Tuning a nanobody against YhbY

The target is YhbY, an RNA-binding ribosome assembly protein from Myxococcota.

Target sequence: MELKGKQRRHLRALGHHLEPVVYVGRNGLGEPQYEAIRQALYDHELIKIKLGKGAEIDLKEMVESIVANTRAACVQTLGKTALFYAPNPDHQRIKLPDPEKDGEDEGEEKP

Starting nanobody: DVQLQASGGGSVQAGGSLRLSCVASQNLSIFPLVGWYRQVPGSQRERVALIAGDRIRYAGSVEGRFTISRDNAKNSIYLQMNNLKPEDSAVYYCRAYHYRSYWGQGTQVTVSS

The two are predicted to dock like this:
């Protein structure tokens, strides 16, 4: 999924205070973890994932593998965390700003 | 339990090519993440190329010159190395990851000026 700059900034702002809901540590990253991530994205659309102690992959490897196996977009990485977004195809909750509308004041139209 | 056997290293003149191969003892298709890494004595092992699902990534120093591929039917991971430079000289290790890492024994690549 490709996100434009305005959309990425919106998602980063929404995700700033999120707590990680999935941890990738000594247990590693495999199909049970991808299933948990898919479910969390379905439930929340925007989630934070943390690379924990004892992991045998680094953050970049974790991000590439998660994107490949879940088709989520990586919005941001910060320290040992990464923020992921995927719209729920059945029940979209997060409204992304229109990337083609420049000049819209974000403060004037925000719900 | 998986064993990886790396091969294809050798000596070559700058500008030359080598193809590295890595054969897994078991079904390679269960590994969502495979890669090639290299190490010069006294340095940390560095990632050269990575396949994660359908995504491929390269270190900037090798992009455009190296190509990683995998063939699950042959349980093999490959690294085609073109336009080799002396700074590419290192021991090259293949890796397969599924919950934990499995590493090949390494194959030496030496590029002469």

The starting design sits across a target helix and its neighbouring loops. With each chain numbered sequentially, binder Arg55 and Arg57 form salt bridges with target Glu64, while binder Tyr37, Arg47 and Arg95 converge on target Glu61. The nanobody's CDR3 loop lies against the loops carrying target Leu29 and Glu56. All structures and binding outcomes here are computed predictions, not measurements. Each round makes substitutions in the best binder so far, called the reference.

1. The round combines p.Leu33His, p.Arg55Phe and p.Ser101Arg, at residues touching target Glu61, Glu64 and Glu56 respectively. The variant shows a large loss of predicted affinity. It has no reliable pose, so the cause is uncertain, though phenylalanine cannot replace arginine's salt bridge.

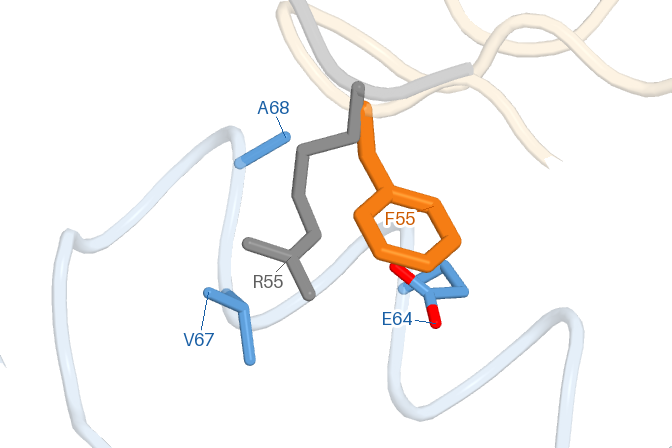
Binder p.Arg55Phe laid onto the earlier pose, with the old side chain gray, the new one orange, and target Glu64, Val67 and Ala68 blue. Throughout, dashed lines are the polar contacts of just the one model drawn; some don't hold up in repeat predictions, and the text doesn't count them.

2. Next come p.Asp54Glu, p.Arg57Tyr and p.Tyr99Arg. Binder Asp54 and Arg57 pair with target Arg71 and Glu64, and Tyr99 rests on the target's Leu29 loop. In a word, the prediction is worse. Arg99 hydrogen-bonds to that loop's backbone, but both salt bridges vanish, which probably outweighs the new bonds.

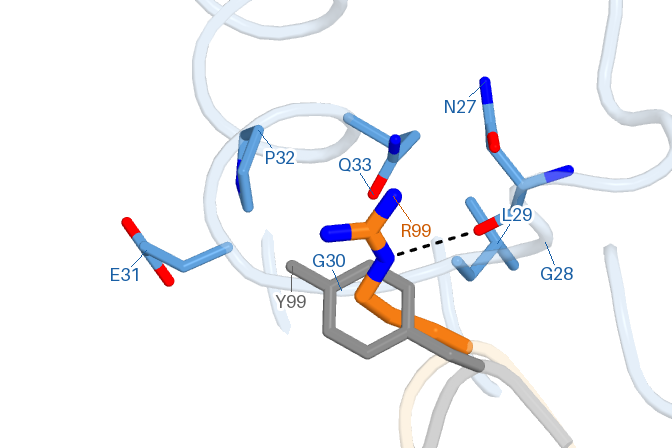
Binder p.Tyr99Arg beside target Asn27 through Gln33.

3. Here p.Pro32Met, p.Leu33Arg and p.Tyr99Gln replace residues that respectively graze target Tyr34 and Asn69, lean on Glu61 and cover the Leu29 loop. Together they greatly weaken modelled binding. No dependable pose emerges to explain why.

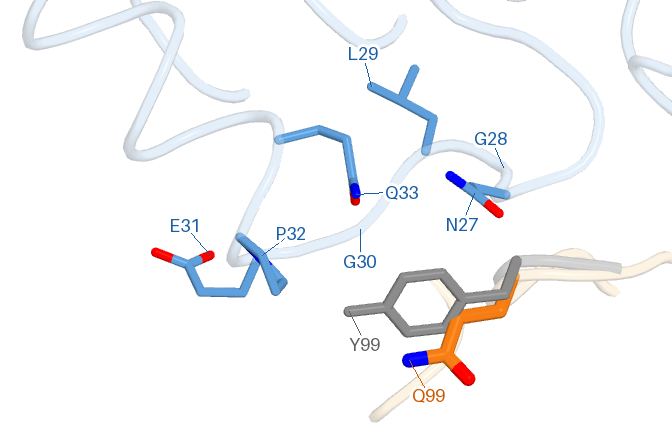
Binder p.Tyr99Gln laid onto the earlier pose, beside target Asn27 through Gln33.

4. The substitution p.Ser101Ala changes a CDR3 residue whose backbone hydrogen-bonds to target Glu56. This sequence is predicted to bind more tightly and becomes the reference. The backbone bond survives, suggesting that the hydroxyl is dispensable. Binder Arg47 loses its salt bridge to target Glu61, however, and the contacts do not explain the gain.

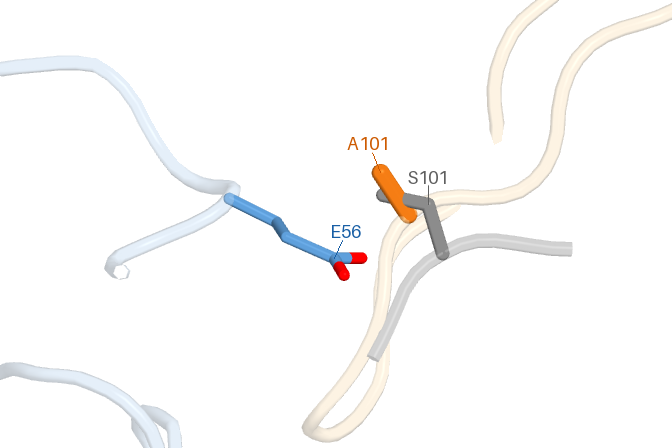
Binder p.Ser101Ala beside target Glu56.

5. In CDR2, p.Leu50Tyr, p.Ala52Pro and p.Arg55Val alter residues that all touch target Glu64. The predicted binding outlook is strongly negative. Tyr50 hydrogen-bonds to that glutamate and Pro52 still rests against it, but Val55 loses both the salt bridge and the contact with target Val67 and Ala68, a plausible part of the cost.

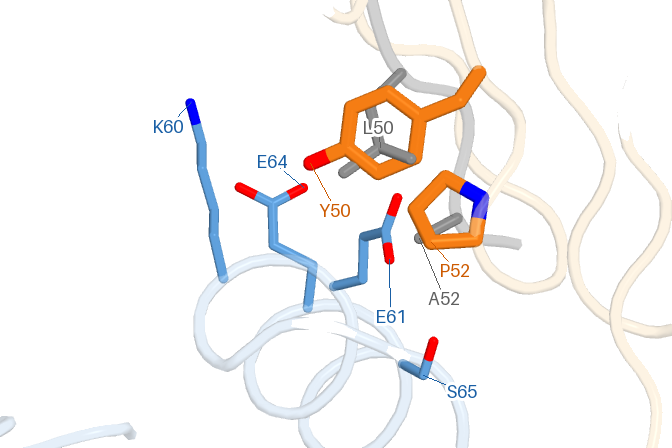
Binder p.Leu50Tyr and p.Ala52Pro beside target Lys60, Glu61, Glu64 and Ser65.

6. With p.Ala52Ile, a methyl group lying against target Glu64 becomes a branched side chain. Predicted affinity drops sharply. The variant cannot be placed confidently, perhaps because there is little room so close to the helix.

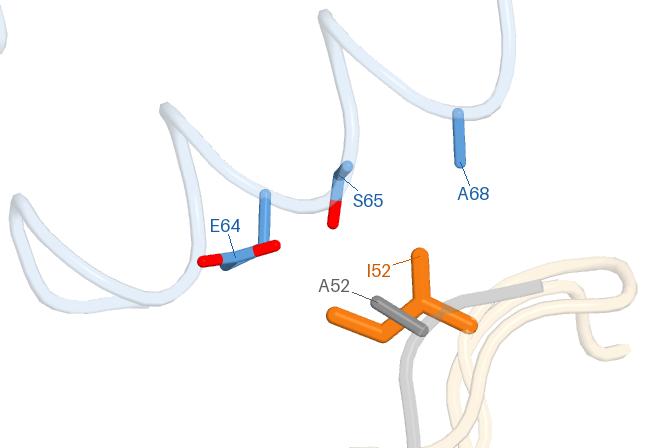
Binder p.Ala52Ile beside target Glu64, Ser65 and Ala68.

7. This round brings p.Ile30Arg, p.His98Asn and p.Tyr99Arg. Of the old residues, only Tyr99 makes steady contact, with target Leu29, Gly30 and Glu31. The prediction, in a word, is better, and all three join Ala101 in the reference. Binder Arg99 forms a backbone-to-backbone hydrogen bond with target Leu29, Asn98 brushes the same loop, and binder Arg30 has no steady partner. CDR3 may fit better, but no single substitution can take the credit.

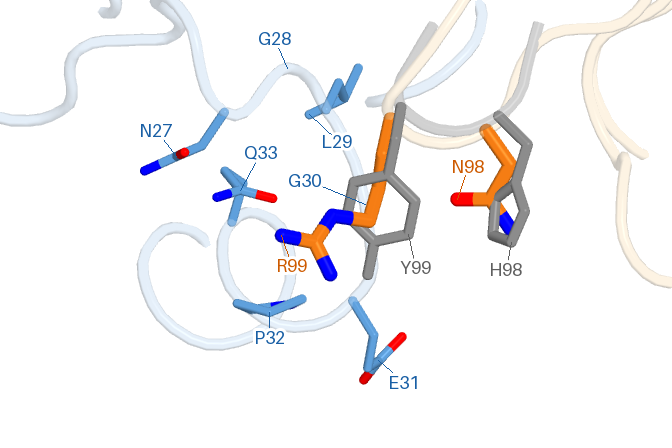
Binder p.Tyr99Arg and p.His98Asn beside target Asn27 through Gln33.

8. Now come p.Asp54Ser, p.Arg57Asp and p.Tyr97Phe. In the reference, Asp54 grazes target Ala68, Arg57 pairs with target Glu64, and Tyr97 hydrogen-bonds to the target backbone at Leu29 and Ala55. The set is expected to weaken binding greatly, and it yields no trustworthy pose. Placing an acid near Glu64 and removing the tyrosine hydroxyl are both possible causes.

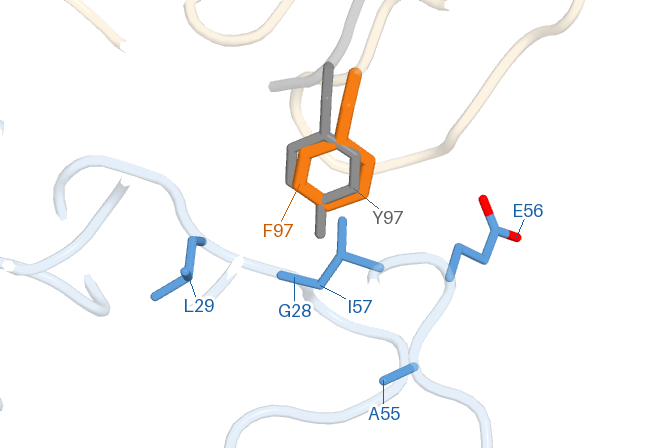
Binder p.Tyr97Phe among target Leu29, Ala55, Glu56 and Ile57.

9. The substitutions p.Gly53Arg, p.Arg99Tyr and p.Ala101Ser replace a glycine skimming target Ala68 and the residues whose backbones bond to target Leu29 and Glu56. The sequence is predicted to bind far more loosely. Arg53 gains a hydrogen bond to target Asn69, but position 99 loses its backbone bond and binder Tyr97 loses some packing. A loosened CDR3 may be responsible.

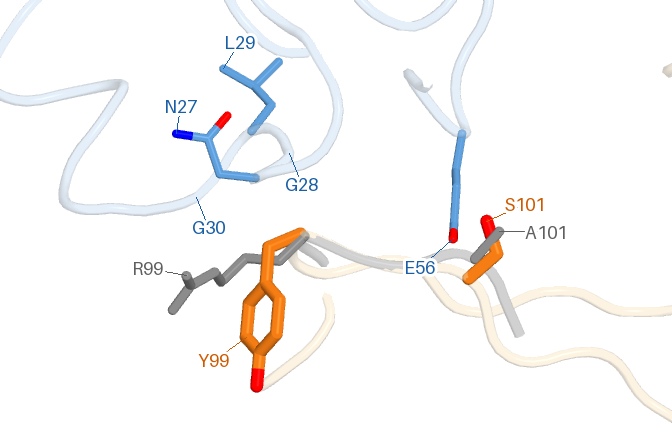
Binder p.Arg99Tyr and p.Ala101Ser beside target Asn27 through Gly30 and Glu56.

10. On its own, p.Arg55Ser shortens a residue that pairs with target Glu64 and lies across Val67 and Ala68. The computed outlook for binding is negative. Serine hardly reaches the glutamate, and binder Leu33 loses its packing too. Arginine probably suits this spot because it offers both a positive tip and a long hydrocarbon stem.

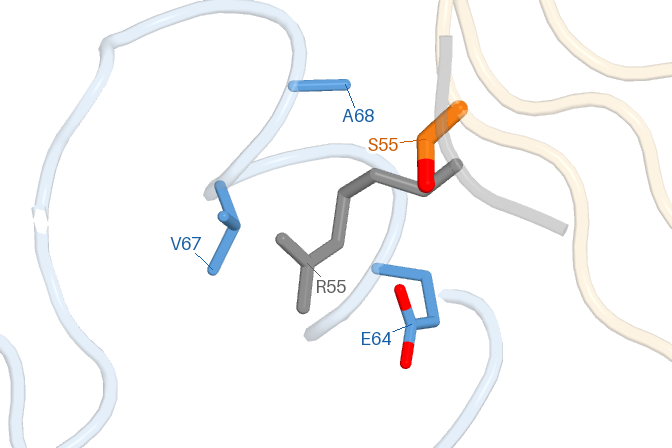
Binder p.Arg55Ser beside target Glu64, Val67 and Ala68.

11. The substitution p.Asn98Gly changes a residue that only brushes target Leu29 and Gly30. The result is a large loss of predicted affinity. Glycine still grazes Leu29, while binder Leu33, Leu50 and Tyr97 each lose some packing. Its flexibility may unsettle CDR3 and shift the wider interface.

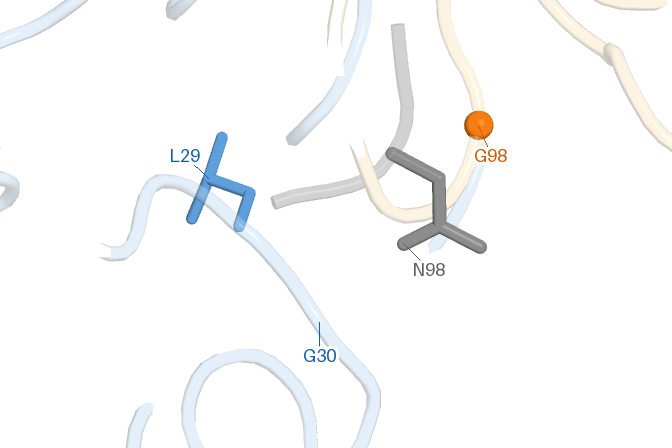
Binder p.Asn98Gly beside target Leu29 and Gly30.

12. Next, p.Ala52Leu enlarges the residue resting on target Glu64. The one-word prediction is worse. Leucine also reaches target Ser65, but binder Leu33 and Leu50 come away from target Glu61, as though the bulk props the interface open. Branching farther from the backbone may explain why it costs less than isoleucine.

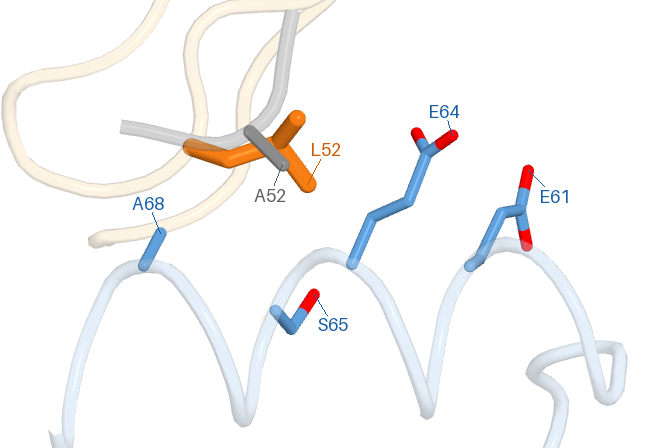
Binder p.Ala52Leu beside target Glu61, Glu64, Ser65 and Ala68.

13. The round joins p.Leu33Phe, p.Arg55Gly and p.Arg99Lys. Leu33 sits against target Ile57 and Glu61, Arg55 pairs with target Glu64, and Arg99 bonds to target Leu29. The combination severely weakens modelled binding and leaves no reliable pose. Given round 10, losing Arg55 probably contributes.

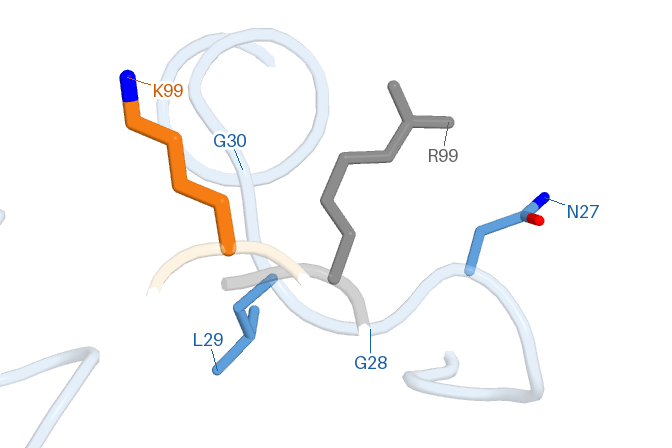
Binder p.Arg99Lys beside target Asn27 through Gly30.

14. Here p.Leu28Ile, p.Arg99Gly and p.Ala101Thr alter one residue with no steady contact and the backbone partners of target Leu29 and Glu56. This sequence is expected to bind much more loosely. Thr101 adds a hydrogen bond and packing with Glu56, but Gly99 loses the Leu29 bond. Added flexibility in CDR3 may again be the problem.

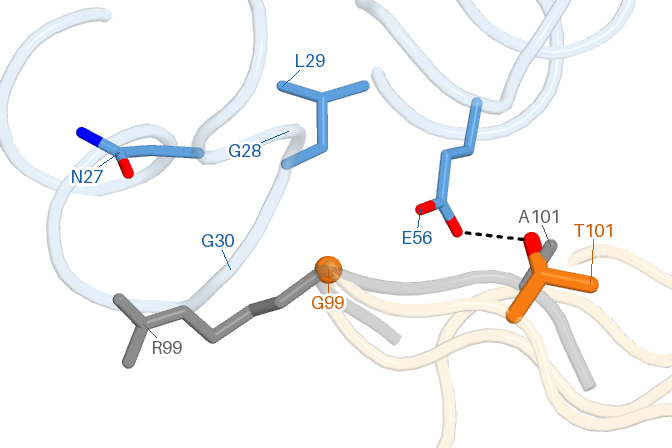
Binder p.Arg99Gly and p.Ala101Thr beside target Asn27 through Gly30 and Glu56.

15. With p.Ala52Glu, the alanine against target Glu64 becomes an acid. The predicted outlook is strongly negative, and the binder cannot be placed with confidence. Glutamate likely adds charge repulsion to the crowding inferred for isoleucine and leucine.

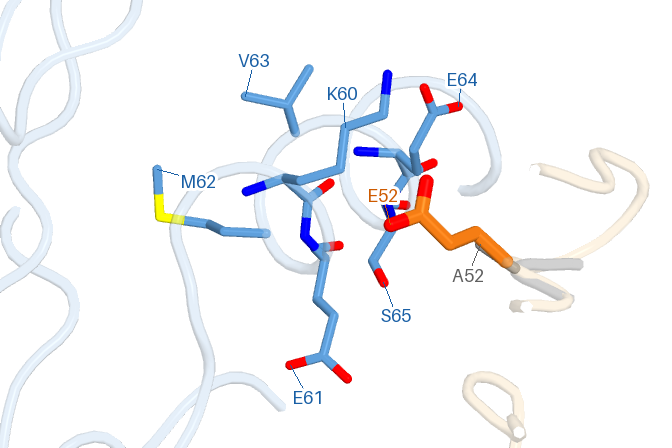
Binder p.Ala52Glu laid onto the earlier pose, beside target Lys60 through Ser65.

16. Alone, p.Arg99Lys changes the residue whose backbone bonds to target Leu29. Predicted affinity is about level, and the reference stays. Lysine keeps the same bond, suggesting that either long, basic side chain supports this backbone arrangement, and that the drop in round 13 owes more to the other substitutions.

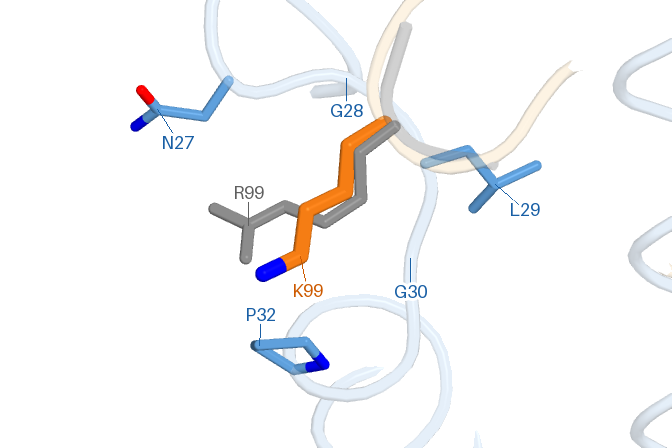
Binder p.Arg99Lys beside target Asn27 through Gly30 and Pro32.

17. The substitutions p.Leu33Val, p.Arg57Tyr and p.Asn98Glu replace residues that respectively touch target Ile57 and Glu61, pair with Glu64 and brush the Leu29 loop. Put briefly, the prediction is far worse. Val33 no longer reaches target Ile57, binder Tyr57 rests on target Lys60 with no salt bridge, and binder Arg99 loses its backbone bond. Any of these could contribute.

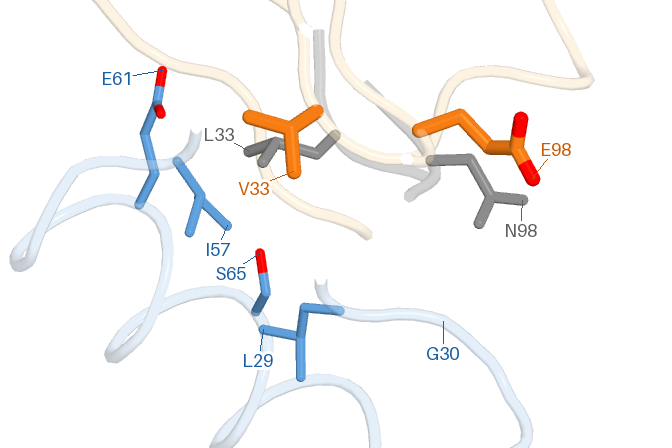
Binder p.Leu33Val and p.Asn98Glu beside target Leu29, Gly30, Ile57 and Glu61.

The best design overall is the reference from round 7, carrying p.Ile30Arg, p.His98Asn, p.Tyr99Arg and p.Ser101Ala. Its interface is confidently modelled, and its predicted binding is far better than that of the starting design.

Final nanobody: DVQLQASGGGSVQAGGSLRLSCVASQNLSRFPLVGWYRQVPGSQRERVALIAGDRIRYAGSVEGRFTISRDNAKNSIYLQMNNLKPEDSAVYYCRAYNRRAYWGQGTQVTVSS

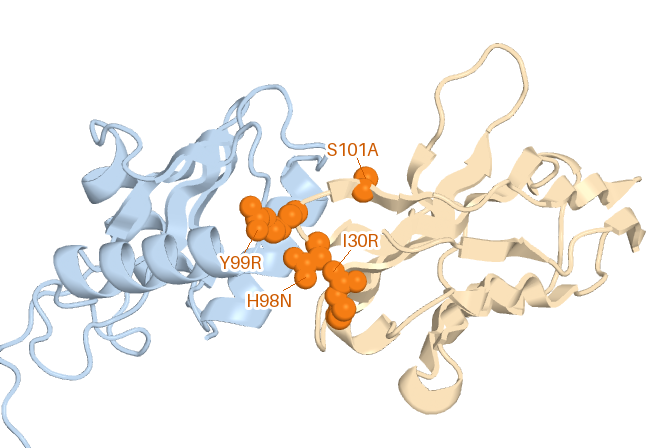
The final complex, with the target pale blue, the binder pale orange, and side chains that differ from the start as orange spheres.

Against YhbY, the predictions favor a binder that meets the acidic patch with positive charge: Arg55 and Arg57 for target Glu64, Arg95 for target Glu61 and Arg47 for target Asp58. Around these, binder Tyr37 supplies a hydrogen bond, Leu33 and Leu50 supply packing, and position 52 does best as a small alanine.

In CDR3, they favor Tyr97 spanning the two target loops, asparagine over glycine at 98, arginine or lysine at 99, and alanine over serine at 101. They disfavor bulk or negative charge at 52, loss of the arginines facing target Glu64, and probably extra flexibility in CDR3. New contacts elsewhere do not rescue the variants that give up these features.